# Changing a minibinder for an acyl carrier protein

The target is an acyl carrier protein from Rhodospirillales.

Target sequence: MAFRASIKQFLVEEFMPDVSMGQIEDDFDLIANGVIDSLGLLKVIAWLESRHELSIDVMDMVPENFSSVGAINAYLNRAKQLTAA

Starting binder sequence: PKRLKDMTKEERREARRERKRRLKEILGDSEELDRKFDEAEEMLESIVDGPASEALKEAFGIALEDIVEKAEEGTEEAVIEDFEELIEVAEAIQ

All structures and outcomes described here are computed predictions, and none has been checked in the laboratory.

## 1. R3S, A55L and F60M

Combining R3S, A55L and F60M gives a poorer predicted binder than the starting design, our initial reference. Binder Ser3 gives up the contact that arginine makes with target Val58. In the binder's third helix, Leu55 adds target Ile45 to alanine's partners (Ile56, Val58 and Met61), while Met60, like phenylalanine, rests on target Leu42. Binder Glu58 loses contact with target Met61, so the larger leucine may disturb the local fit.

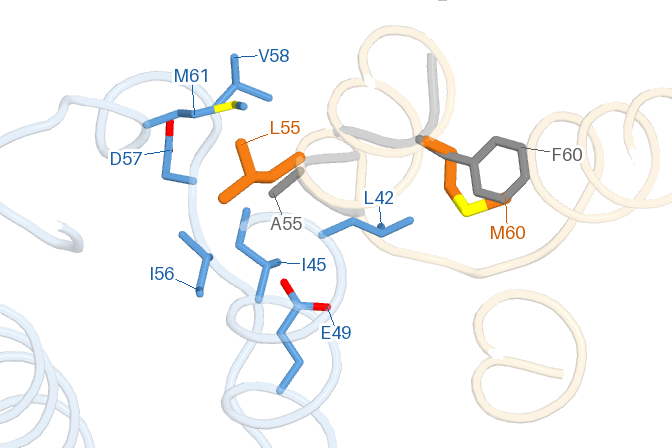
A55L and F60M near target Leu42, Ile45 and Met61, with old side chains in gray, new ones in orange and target residues in blue. Each close-up shows one of several predicted models, with close polar atoms joined by dashes; the description keeps to bonds found in a majority of the models.

## 2. S53G and A55D

S53G with A55D brings a large predicted loss. Glycine lacks the hydroxyl of binder Ser53, and the hydrogen bond to target Glu49 disappears. Binder Asp55 gains a hydrogen bond to the backbone of target Val58, but sits close to target Asp57. Both the missing serine bond and repulsion between the aspartates could contribute.

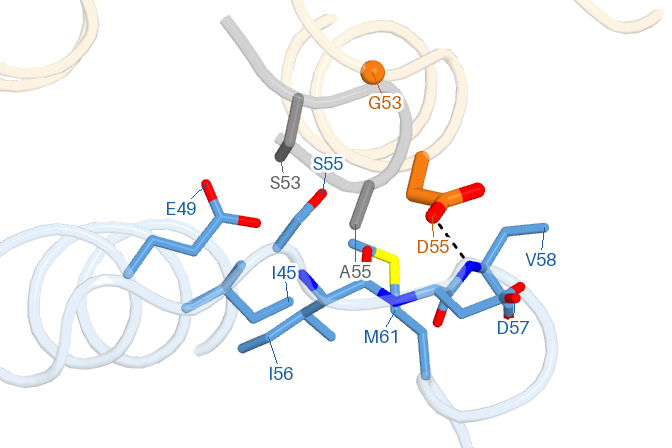
S53G and A55D with target Glu49, Asp57 and Val58.

## 3. A55V, F60L and I62V

A variant carrying A55V, F60L and I62V is predicted to be about level with the reference. Binder Val55 adds a contact with target Ile45, Leu60 stays against target Leu42, and position 62 still only grazes target Ser38 and Met61. These modest hydrophobic swaps appear tolerated together.

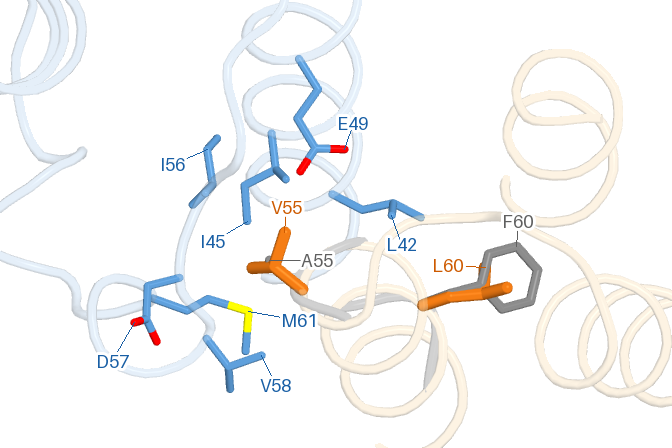
A55V and F60L beside target Leu42, Ile45 and Val58.

## 4. E54W and I93L

E54W and I93L make no appreciable difference to the prediction. Before and after, binder position 54 only brushes target Val58, as position 93 does target Ala46. Even a large tryptophan seems to add little from the edge of the interface.

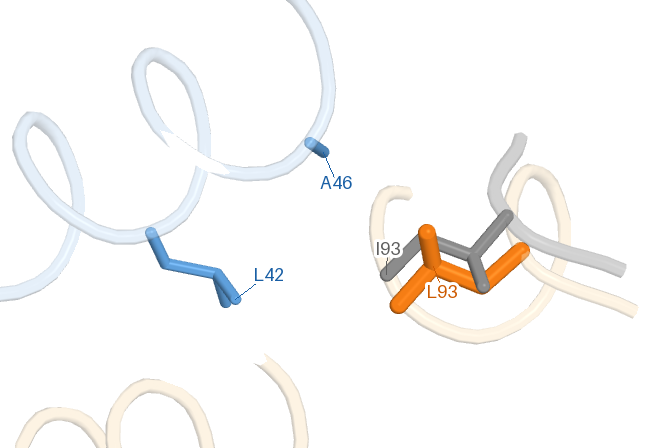
I93L with target Leu42 and Ala46.

## 5. E54D and A55M

The pair E54D and A55M is disfavored by the calculation. Binder Asp54 remains peripheral, while Met55 keeps alanine's partners and extends to target Ile45 and Phe66. Touching more of the target need not help: the long side chain may be awkward to accommodate where alanine already fits.

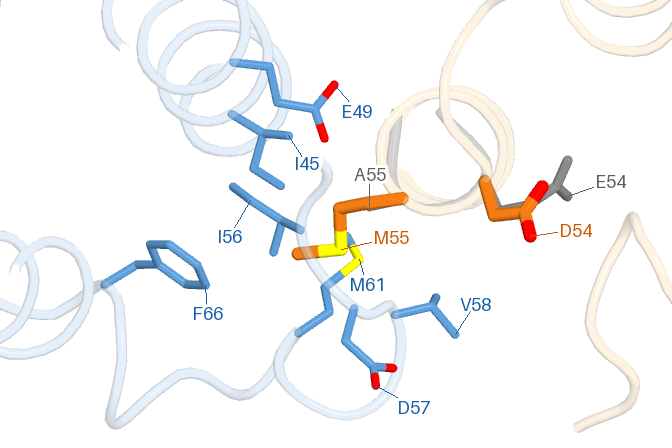
E54D and A55M near target Ile45, Val58 and Phe66.

## 6. P1S, L56I and E73R

With P1S, L56I and E73R, the design is a better predicted binder. Binder Ile56 meets the same target residues as leucine: Leu42, Ile45 and Ala46. Binder positions 1 and 73 have no lasting target contact in either form. Isoleucine branches closer to the backbone and may suit this hydrophobic patch, but the contacts do not reveal which change matters. All three carry forward in the new reference.

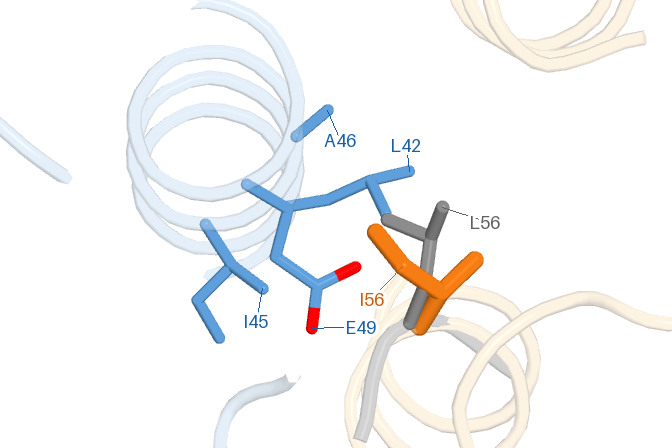
L56I against target Leu42, Ile45 and Ala46.

## 7. I56N, A59I and D66R

Together, I56N, A59I and D66R produce a much poorer predicted binder. Binder Asn56 trades hydrophobic packing for a hydrogen bond to target Glu49, and Arg66 still touches target Ser38 but loses aspartate's hydrogen bond to it. Binder Ile59 reaches beyond target Leu42 to Leu41, Ile45 and Met61.

Elsewhere, binder Ala55 gains a backbone hydrogen bond with target Ile56, while binder Arg3 leaves target Val58. The new interactions apparently cannot make up for those lost.

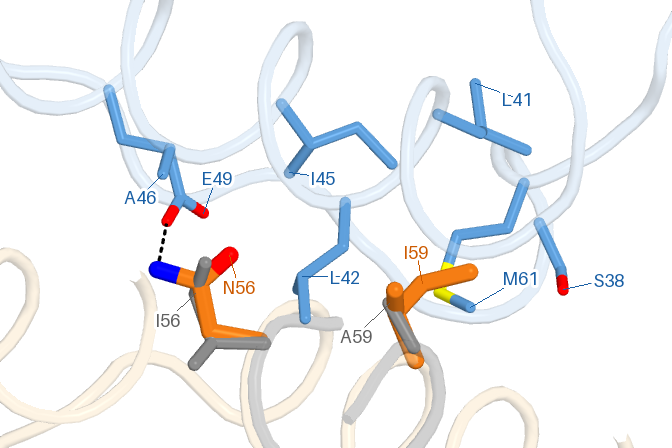
I56N and A59I among target Leu42, Ile45 and Glu49.

## 8. R3L and A90G

R3L plus A90G yields a predicted gain. Binder Leu3 lies against target Val58, as arginine did, and position 90 has no regular target contact either way. An uncharged, hydrophobic side chain is a plausible partner for valine, although its effect cannot be separated from that of A90G. This variant becomes the reference.

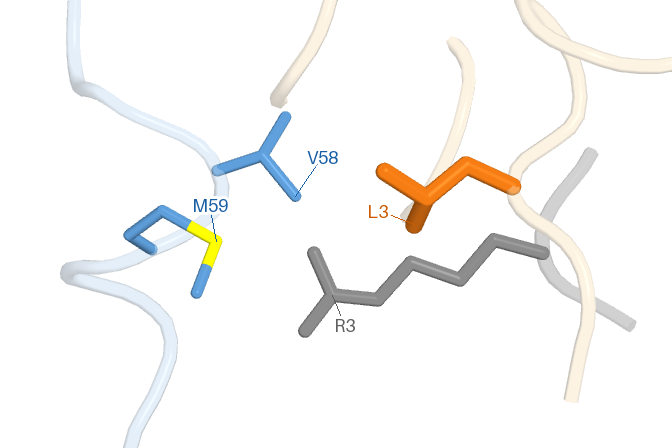
R3L beside target Val58 and Met59.

## 9. A15L and I26A

The calculation is essentially indifferent to A15L and I26A. Both sit in the binder's first helix, where neither old nor new side chains engage the target. Binder Ile56 regains a contact with target Leu42 that is absent from the current reference, without evident benefit.

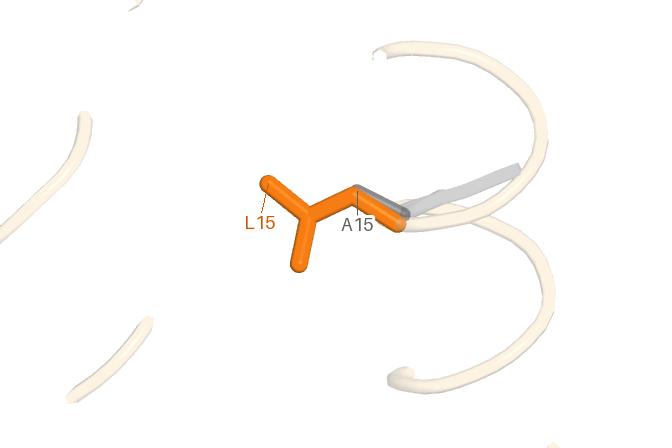
A15L, with no target residue near enough to be drawn.

## 10. A55Q and K70Y

A55Q and K70Y are strongly disfavored by the calculation. Binder Gln55 keeps target Ile56 but exchanges Met61 for Ile45, placing a polar amide among hydrophobic groups. Binder Tyr70 loses lysine's marginal contact with target Asp37. Shielding the amide from water may be costly, as may removing a positive charge near that aspartate.

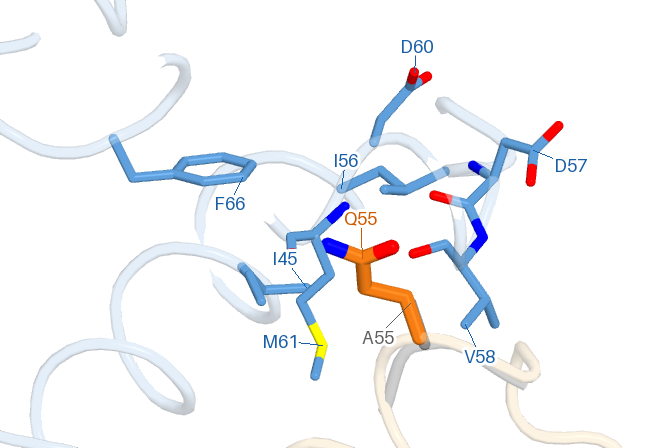
A55Q with target Ile45, Ile56 and Met61.

## 11. K5F, E18R and T75G

Introducing K5F, E18R and T75G leaves predicted binding about the same. Unlike lysine, binder Phe5 reaches target Val58 from its loop, and binder Leu86 now settles against target Leu39. Binder positions 18 and 75 stay out of the interface. Extra hydrophobic contact around target Val58 does not seem sufficient for a gain.

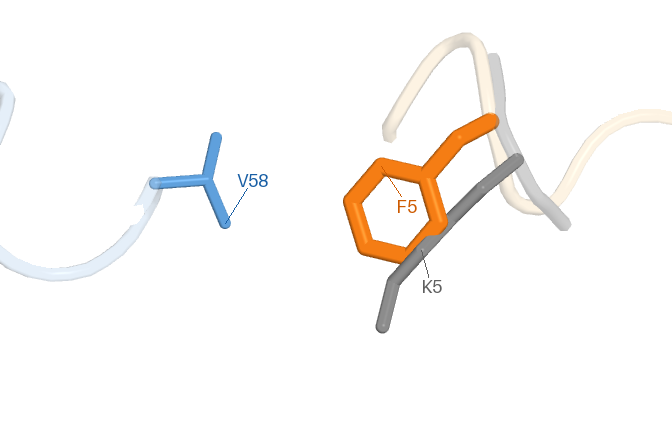
K5F next to target Val58.

## 12. S1P, I56F and G61V

The variant with S1P, I56F and G61V shows a predicted loss. Binder Phe56 retains target Ala46 but contacts Leu42 in place of Ile45, and binder Leu86 picks up target Leu39. The aromatic ring may fit less well than isoleucine. Binder positions 1 and 61 make no sustained target contact, though they could act through the fold.

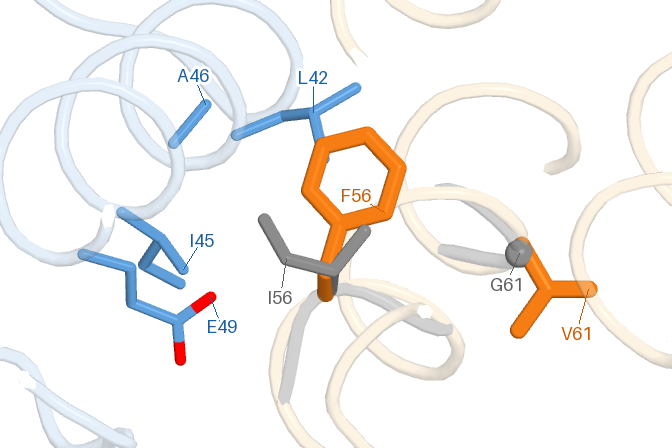
I56F and G61V with target Leu42, Ile45 and Ala46.

## 13. L3E and E58K

L3E with E58K is roughly neutral in the calculation. Binder Glu3 loses leucine's contact with target Val58, while binder Lys58 adds that valine to its existing partner, target Met61. Binder Leu86 again meets target Leu39. Either the Leu3 contact matters little, or the new contacts compensate for it.

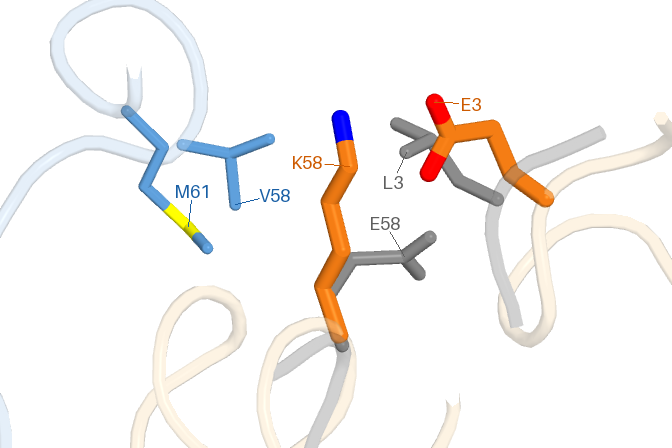
L3E and E58K near target Val58 and Met61.

## 14. L3F, A63K and L86K

A large predicted loss follows from L3F, A63K and L86K. The binder cannot be placed reliably on the target, so its new contacts are unknown. In the reference, binder Leu3 touches target Val58, Ala63 skims target Ser38 and Leu39, and Leu86 skims target Leu39 and Leu42. Long, charged lysines may be hard to accommodate beside those leucines, though Phe3 could also contribute.

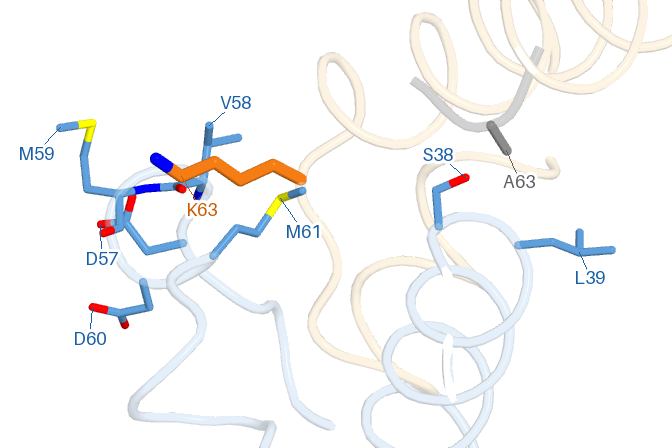
A63K near target Ser38 and Leu39, with the variant laid onto the reference's pose.

## 15. E54D, A55I and A59I

E54D, A55I and A59I make the design a poorer predicted binder. Binder Asp54 stays peripheral, Ile55 adds target Ile45 and Val58, and Ile59 adds target Leu41 and Met61. Binder Ala63, Leu86 and Ile93 also gain contacts, but Asp66 loses its packing against target Ser38. Enlarging both alanines may shift how the helix sits.

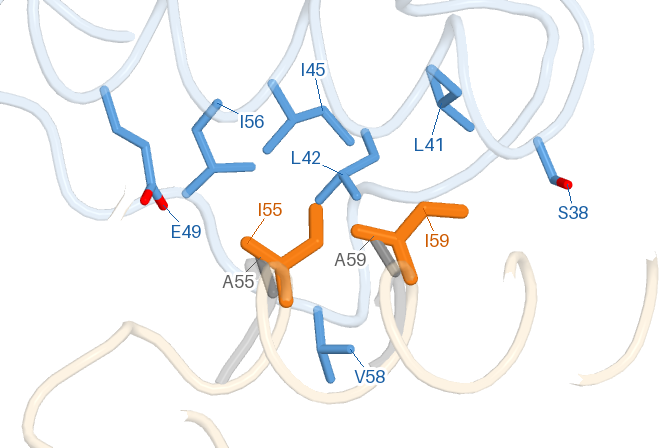
A55I and A59I facing target Leu41, Leu42, Ile45 and Val58.

## 16. A59E and F60L

The calculation disfavors A59E combined with F60L. Binder Glu59 extends from target Leu42 to Leu41, Ile45 and Met61, a hydrophobic setting for a charge. Binder Leu60 keeps target Leu42, and added contacts from binder Ile56, Ala63 and Ile93 do not rescue the variant. Since F60L is tolerated in variant 3, glutamate is the likelier cause.

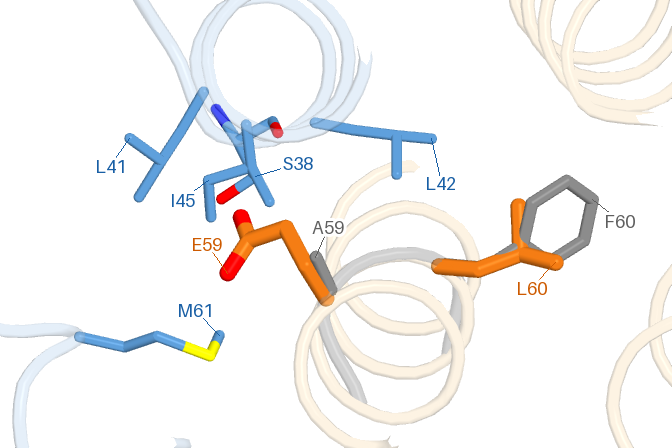
A59E and F60L among target Leu41, Leu42, Ile45 and Met61.

## The final design

The best design is variant 8, which carries P1S, R3L, L56I, E73R and A90G. It is a much better predicted binder than the start, and its interface is modelled with confidence.

Final binder sequence: SKLLKDMTKEERREARRERKRRLKEILGDSEELDRKFDEAEEMLESIVDGPASEAIKEAFGIALEDIVEKAERGTEEAVIEDFEELIEVGEAIQ

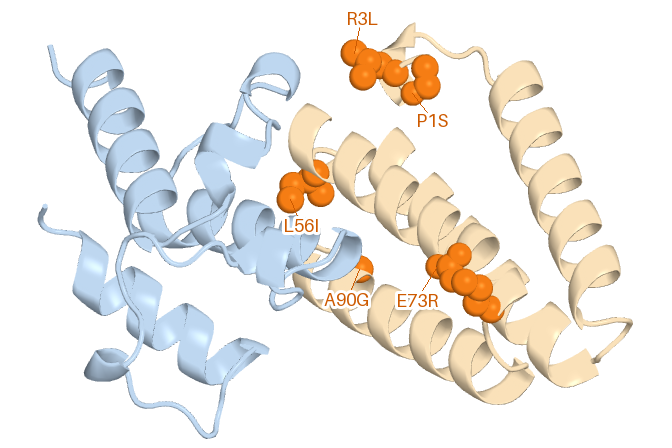
The whole final complex, with the target in pale blue, the binder in pale orange and side chains that differ from the start as orange spheres.

## What this target wants from a binder

The predictions favor a close hydrophobic fit, supplied mainly by the binder's third helix. Binder Ala55 meets target Ile56 and Met61, binder Ile56 covers target Ile45 and Ala46, and binder Ala59 and Phe60 rest on target Leu42. From the fourth helix, Val89 contacts target Leu42 and Lys43. Binder Leu3 and Glu58 touch target Val58 and Met61, respectively, but appear more replaceable.

Polar partners complete the favored interface. Binder Ser53 hydrogen-bonds to target Glu49, and binder Asp66 to target Ser38. Binder Glu85 lies against target Leu39 and forms a salt bridge with target Lys43.

Because every variant combines changes, preferences at single positions are inferences. They point to small side chains at binder positions 55 and 59, with alanine preferred and valine tolerated at 55. Position 56 appears to suit a branched aliphatic residue, especially isoleucine, and position 60 accepts phenylalanine or leucine. The predictions argue against bulky, polar or charged replacements at 55, 56 and 59, against paired lysines at 63 and 86, and against giving up the hydrogen bonds at 53 and 66.